# Exploring a minibinder for Kin of IRRE-like protein 3

The target is Kin of IRRE-like protein 3.

Target sequence: GSSGSSGTLTVNGPPIISSTQTQHALHGEKGQIKCFIRSTPPPDRIAWSWKENVLESGTSGRYTVETISTEEGVISTLTISNIVRADFQTIYNCTAWNSFGSDTEIIRLKEQGSEMSGPSSG

Starting binder sequence: MIYLLEEIFKKKGFTIKAEESENGVIIILSKDKEVENKALSANYKGIKGSILFNGKFTLLFLGPAFLKASKKEQEELLKEMSKKVIEAYQ

Predicted structure:
Amino acid sequence: GSSGSSGTLTVNGPPIISSTQTQHALHGEKGQIKCFIRSTPPPDRIAWSWKENVLESGTSGRYTVETISTEEGVISTLTISNIVRADFQTIYNCTAWNSFGSDTEIIRLKEQGSEMSGPSSG
Amino acid sequence: MIYLLEEIFKKKGFTIKAEESENGVIIILSKDKEVENKALSANYKGIKGSILFNGKFTLLFLGPAFLKASKKEQEELLKEMSKKVIEAYQ
Repeated sequence: GSSGSSGTLTVNGPPIISSTQTQHALHGEKGQIKCFIRSTPPPDRIAWSWKENVLESGTSGRYTVETISTEEGVISTLTISNIVRADFQTIYNCTAWNSFGSDTEIIRLKEQGSEMSGPSSG
Repeated sequence: MIYLLEEIFKKKGFTIKAEESENGVIIILSKDKEVENKALSANYKGIKGSILFNGKFTLLFLGPAFLKASKKEQEELLKEMSKKVIEAYQ
């Protein structure tokens, strides 16, 4: 109506994660994988995982997680300092939890230029 | 409390490992059988456990509220999480 009452209503629910499910990197160089998380309420936990490994923040070995809160959501970045061949065979998960539930997104690395090296002789 | 998970999962062919972190305990289950990657939650009286299925590995995340919970509350949450893992492998 025309009453002067206004406010932003937020609808609580599980986190919603969006990201490009295939992201690219070059062998021997630094690689980054990004996840966008929309969560109301804000996530109480965010984790990157691959195989049996998990990293929630900071640096462990070749891996660094940095998480930035924005007005539109949370951006979490997994940086791999030196991409090795096995990284292209690894499935990386970006996962978030809040009091209403959880979501996870699967991200694969492709070697940059792999579509150029594909078999295309026909 | 990890002993409960060992009793449940070793008989089912899982290897179990626990890692402490600043956010609590992470439990890693592994088996030669893969399941679809997905994330689940379990709750017992407001105490939350988070579950991530990642191929042959299943990760259980337990935070500070779990660590401060009573032994009974811890066991009940772990049993609930265990049910979800077992169901995913059926």

Every structure and outcome here reflects a computer prediction rather than an experiment.

## Contacts along the binder's sheet

Under K38L/N54R, predicted binding is much worse than for the starting design, our first incumbent. The binder's Lys38 only grazes the target's Thr104, whereas Asn54 hydrogen-bonds to the target's Asn93 and Lys51 backbone. The mutant cannot be placed reliably. Losing those bonds seems the likelier cause, though the replacements come together.

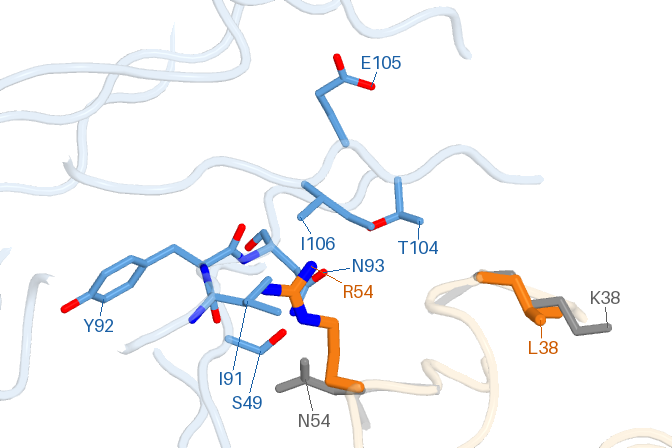
K38L/N54R laid onto the earlier pose near target Asn93 and Thr104, with old side chains gray, new ones orange and target residues blue. Each close-up shows one of several predicted models, with close polar atoms joined by dashes; only those that persist from model to model count as bonds in the text.

Introduced into the binder, N37F/A39H gives a lower predicted affinity. Asn37 hydrogen-bonds to the target's Asn93 and touches its Ile106, while Ala39 rests on its Thr104. Phenylalanine's side chain cannot make that bond, but the mutant's position is too uncertain to show which replacement matters.

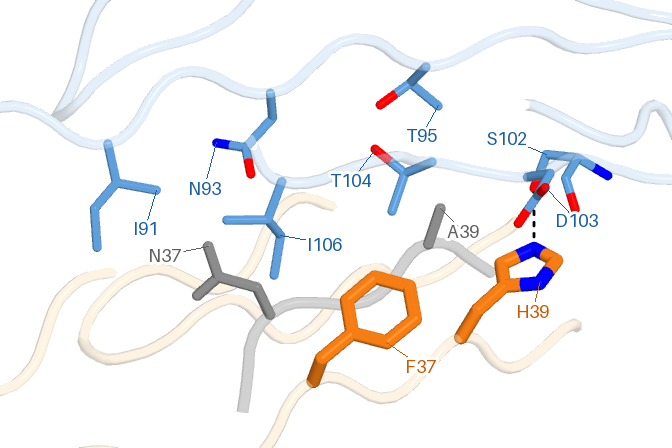
N37F/A39H beside target Asn93, Thr104 and Ile106.

My guess from the prediction is that I51V/F61P weakens binding. Ile51 hardly reaches the target's Trp97, but Phe61 lies against target Arg45, Ala47, Val54 and Trp97. No dependable binding mode emerges. Proline removes a broad ring and tends to disrupt strands, making it the natural suspect.

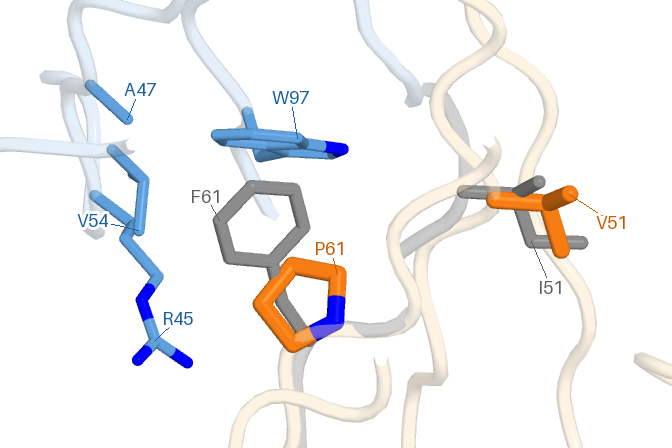
I51V/F61P laid onto the earlier pose near target Arg45, Ala47, Val54 and Trp97.

Under N23I/F57M, computed binding is far worse. The binder's loop residue Asn23 brushes target Arg45 and Glu56, and Phe57 leans on target Lys51 and Glu52. The mutant's placement is unresolved. Isoleucine may suit charged neighbors poorly, or flexible methionine may be a weak substitute for a flat ring.

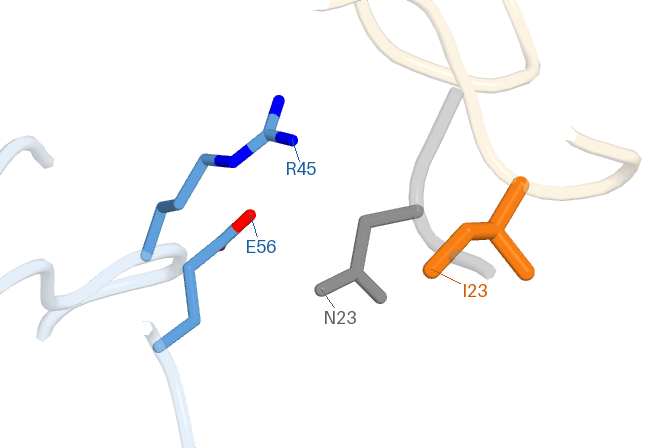
N23I laid onto the earlier pose beside target Arg45 and Glu56.

Introduced into the binder, A39H/G63F improves predicted affinity, and this mutant becomes the incumbent. His39 keeps alanine's contact with the target's Thr104 and adds a hydrogen bond to it. In a binder loop, Gly63 scarcely meets the target's Arg45, whereas Phe63 settles against both Arg45 and Trp97, flat groups that suit an aromatic ring. Either replacement could carry the gain. Since histidine is tolerated here, N37F looks more responsible for the earlier loss.

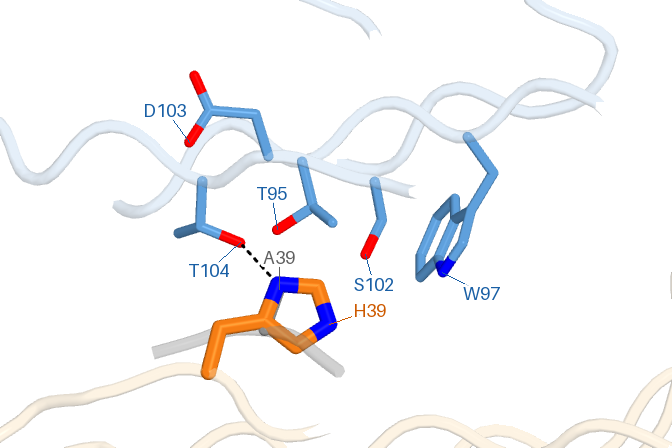
A39H with target Thr95, Ser102, Asp103 and Thr104.

## Around the target's Asn93 and Val54

I expect L52Y/L59A to weaken binding greatly. In the incumbent, Leu52 sits against target Asn93 and Thr104, and Leu59 against target Glu52. Tyrosine might crowd the first site and alanine underfill the second, but there is no trustworthy arrangement in which to check.

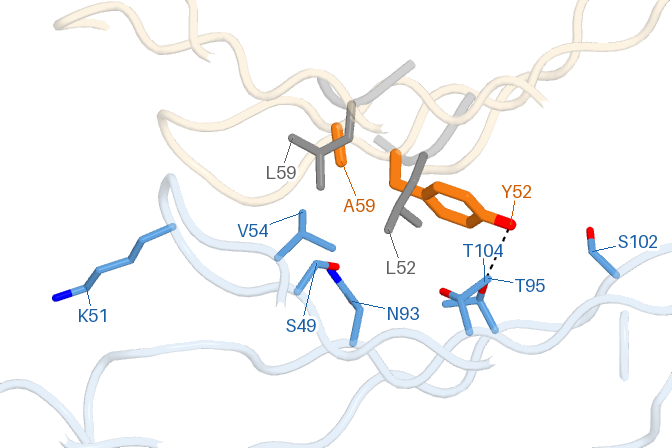
L52Y/L59A among target Ser49, Val54, Asn93 and Thr104.

Under L52N/N54W, modelled binding is much worse, and the binder finds no clear resting place. One replacement removes a nonpolar surface from target Asn93 and Thr104. The other puts a bulky ring where a small amide bonds to target Asn93 and the Lys51 backbone. Both could hurt.

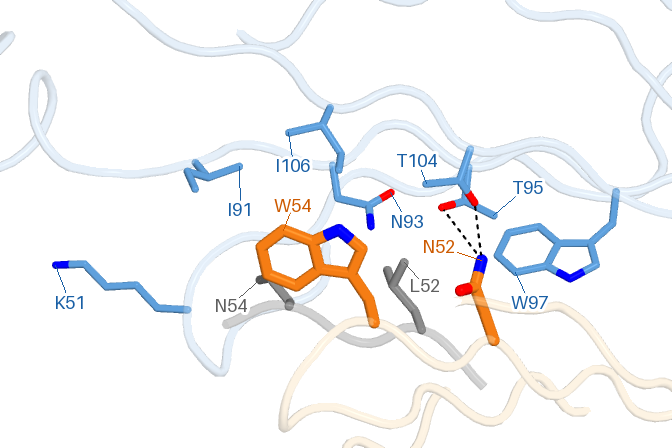
L52N/N54W near target Lys51, Asn93 and Thr104.

Introduced alone, L59I leaves predicted affinity about the same, so the incumbent stays. The side chain's contact shifts from the target's Glu52 to its Val54, and the binder's Phe61 picks up target Ala47. Leucine and isoleucine are equally sized and nonpolar, which may make this an even trade.

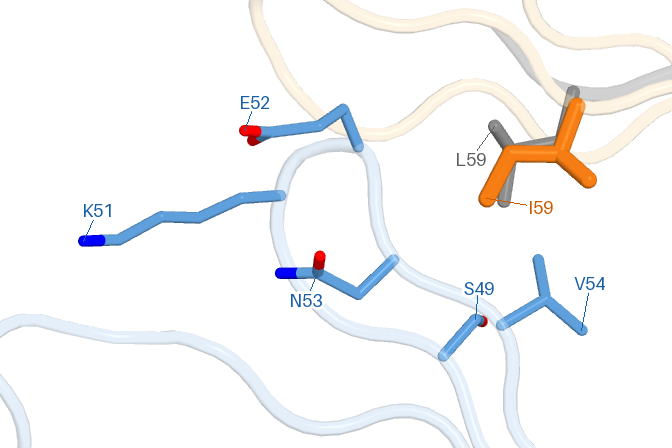
L59I beside target Glu52 and Val54.

I expect N37D/K48G to weaken binding sharply. Asn37 now only skims target Ile91 and Ile106, as does Asp37, which also grazes target Arg108. Neither Lys48 nor Gly48 holds a steady contact, and a few new contacts appear elsewhere, so the contacts do not explain the loss. Glycine may destabilize the binder's strand.

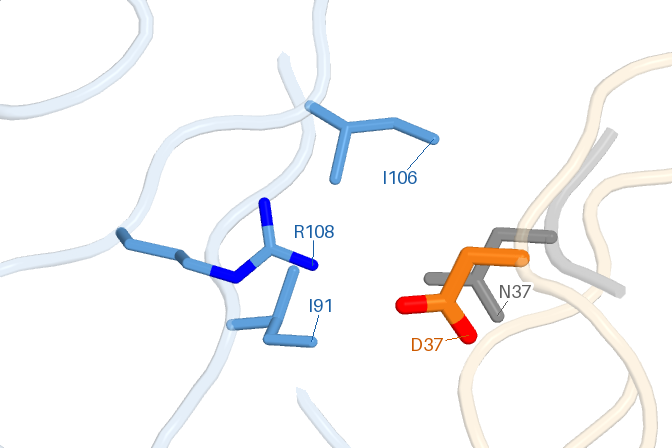
N37D near target Ile91, Ile106 and Arg108.

Under L59I/F63L, predicted binding is worse. Ile59 again moves to the target's Val54, while Leu63 keeps the target's Trp97 but loses its Arg45. New hydrogen bonds from binder Lys48 and Ser50 do not make up the difference. Because L59I alone is neutral, the evidence points to F63L, perhaps because leucine cannot span both partners.

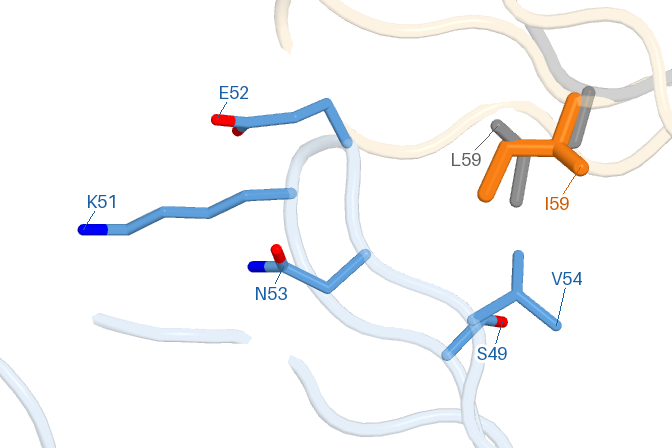
L59I with target Ser49, Glu52 and Val54.

Introduced into the binder, N54V severely compromises computed affinity and leaves the binding mode uncertain. Valine's side chain cannot replace asparagine's hydrogen bonds to target Asn93 and the Lys51 backbone. This single replacement shows that position 54 matters, and suggests that it needs a suitably shaped polar group.

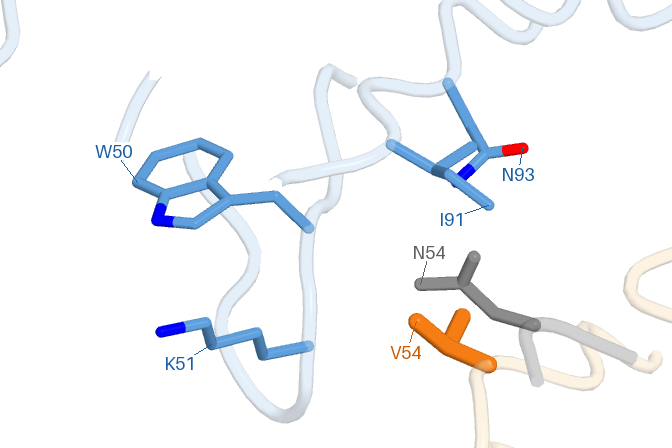
N54V beside target Trp50, Lys51 and Asn93.

## The nonpolar patch and its polar rim

My guess from the prediction is that S41N/F61Y weakens binding drastically. Ser41 only just reaches the target's Ser102, and Phe61 nestles against its Val54 and Trp97. The mutant has no well-defined placement. Tyrosine's hydroxyl may be hard to accommodate there, though this pair cannot settle the matter.

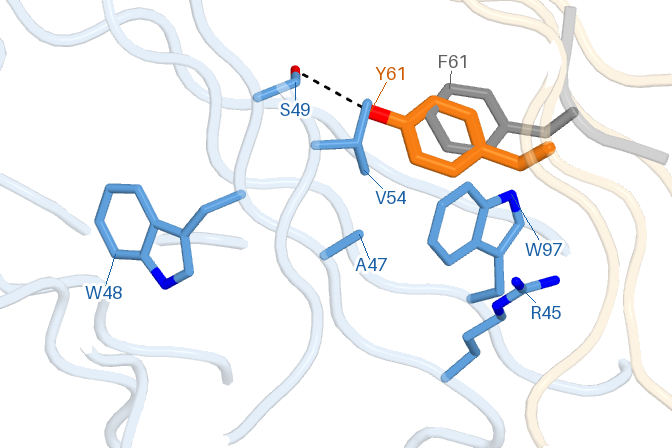
F61Y among target Arg45, Ala47, Val54 and Trp97.

Under S21L, binding is predicted to be far worse. The binder's loop residue Ser21 hydrogen-bonds to the target's Glu56. Leucine instead presses against target Val54 and Glu56, and binder His39 gains contacts with target Ser102 and Asp103. Added contact apparently cannot pay for taking a hydrogen-bond partner from a carboxylate.

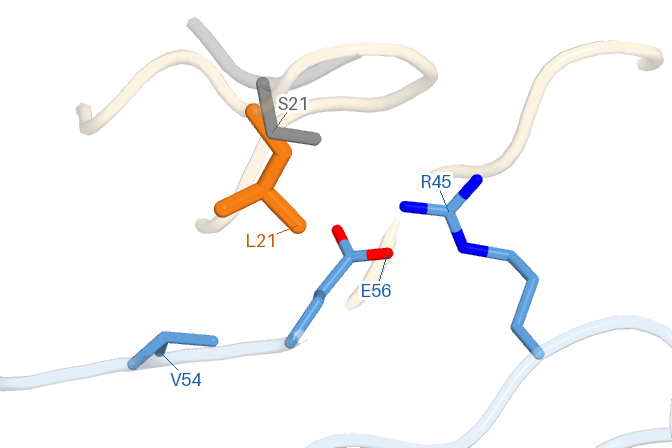
S21L near target Arg45, Val54 and Glu56.

Introduced into the binder, L52E/L59F gives a much lower predicted affinity. Glu52 hydrogen-bonds to target Asn93 and Thr104, both of which leucine touches. Phe59 keeps the target's own Glu52 and adds its Ser49. These contacts look favorable and leave the loss unexplained, although burying a charge or fitting a larger ring could be costly.

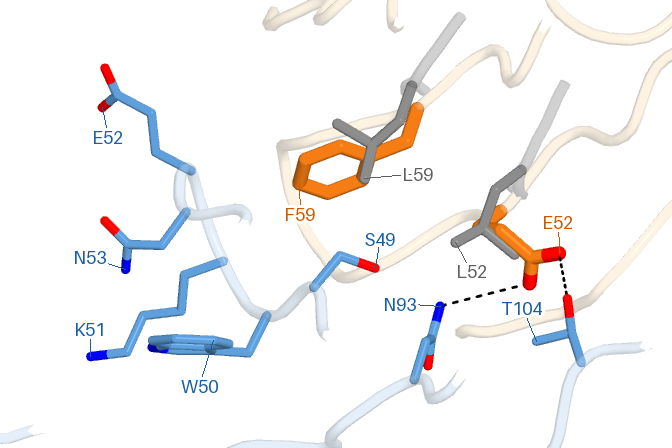
L52E/L59F with target Ser49, Glu52, Asn93 and Thr104.

I expect N54Q/F63M to leave binding essentially unchanged, and the incumbent stands. Gln54 preserves the bonds to target Asn93 and the Lys51 backbone, adds a bond to target Ser49 and touches target Trp50. Met63, like phenylalanine, reaches both target Arg45 and Trp97. Each seems to preserve its predecessor's job, though a gain from one could mask a loss from the other.

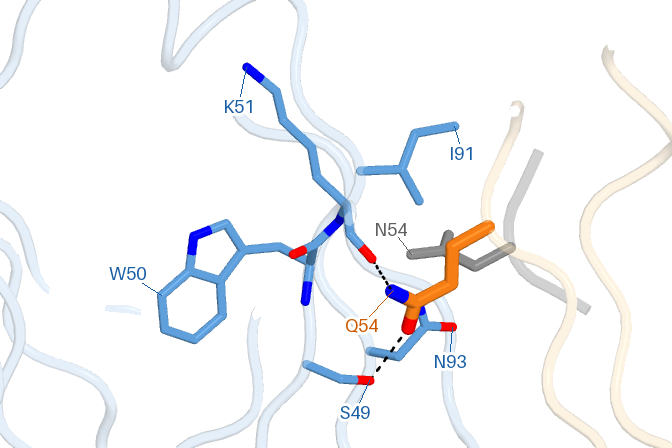
N54Q among target Ser49, Trp50, Lys51 and Asn93.

Under F57K, modelled binding is much worse, with no reliable placement. Phe57 lies against the target's Lys51 and Glu52, so lysine might pair with the glutamate, but it also brings like charges together. Considered alongside the earlier methionine mutant, this suggests that the site prefers a rigid ring to a flexible chain.

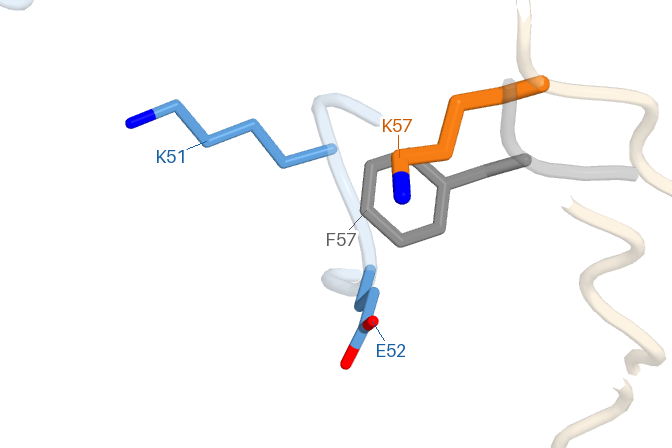
F57K beside target Lys51 and Glu52.

Introduced on its own, S41N improves predicted affinity and gives a new incumbent. The longer asparagine turns a glancing contact with the target's Ser102 into a hydrogen bond, and binder Lys48 gains a salt bridge to target Asp44. Both plausibly help. The result also implicates tyrosine in the loss under S41N/F61Y.

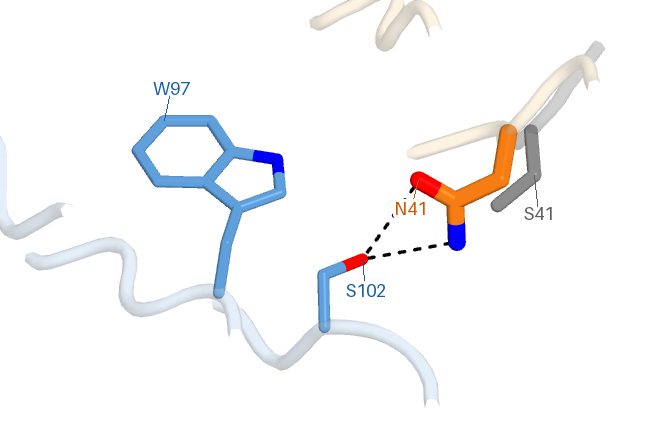
S41N near target Trp97 and Ser102.

## The binder's first strand and beyond

My guess from the prediction is that E19Q/L59I strengthens binding, and it takes over as incumbent. Glu19 has no stable target contact, whereas Gln19, whose amide can donate a hydrogen bond, bonds to the backbone of the target's Val54. Position 59 touches that valine both before and after. With L59I neutral earlier, E19Q is the likelier contributor, but it is never tested alone.

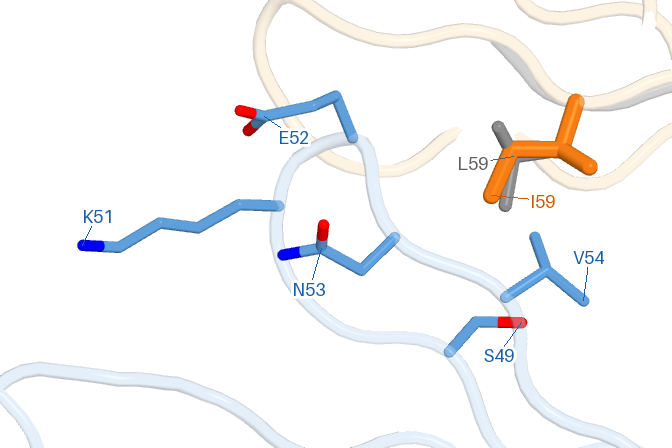
L59I near target Lys51, Glu52 and Val54.

Under I16L/K71E, predicted binding is about the same, and neither replacement is kept. Position 16, on the binder's first strand, and position 71, on a helix, make no lasting target contact before or after. That probably explains why even a charge reversal goes unnoticed.

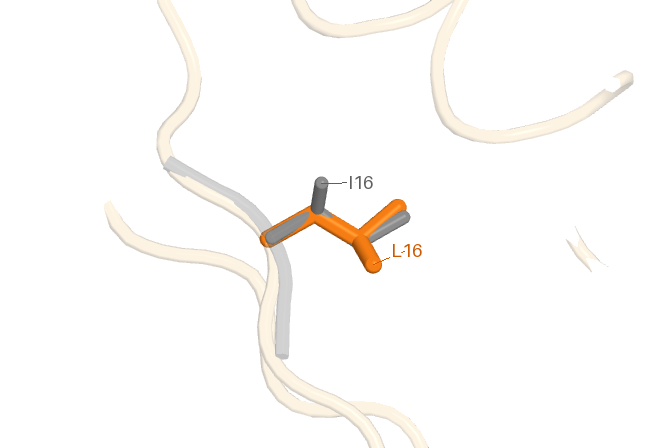
I16L, with no target residue close enough to be drawn.

## What the target wants

The best design carries E19Q/A39H/S41N/L59I/G63F. It is predicted to bind far better than the start, with a confidently modelled interface.

Final binder sequence: MIYLLEEIFKKKGFTIKAQESENGVIIILSKDKEVENKHLNANYKGIKGSILFNGKFTILFLFPAFLKASKKEQEELLKEMSKKVIEAYQ

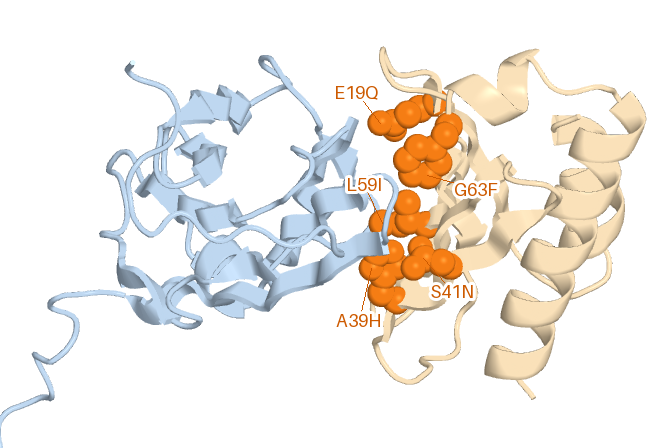
The final complex, with the target pale blue, the binder pale orange and side chains that differ from the start as orange spheres.

The predictions favor a nonpolar patch on the binder. Phe61 covers target Ala47, Val54 and Trp97, while Ile26 and Ile59 also meet Val54, and Phe57 rests on target Lys51 and Glu52. Position 63 appears to need a side chain that spans target Arg45 and Trp97, as phenylalanine and methionine do. Leucine is the safest choice at 52, and either leucine or isoleucine suits 59.

Around that patch, they favor small or amide-bearing hydrogen-bonding side chains. Binder position 54 takes asparagine, or probably glutamine, for target Asn93 and the Lys51 backbone. Ser21 serves target Glu56, Asn41 serves target Ser102, and Gln19 reaches the target's Val54 backbone. In the final model, binder Ser50 also bonds to target Trp97, and Lys48 pairs with target Asp44. His39 is carried along, but is not among the final steady contacts.

The clearest things to avoid are nonpolar replacements for the binder's Ser21 or Asn54, and lysine at 57. Paired replacements also argue against tyrosine or proline at 61 and leucine at 63. Several mutants gain contacts yet lose predicted affinity, so preserving each site's chemistry seems to matter more than touching more of the target.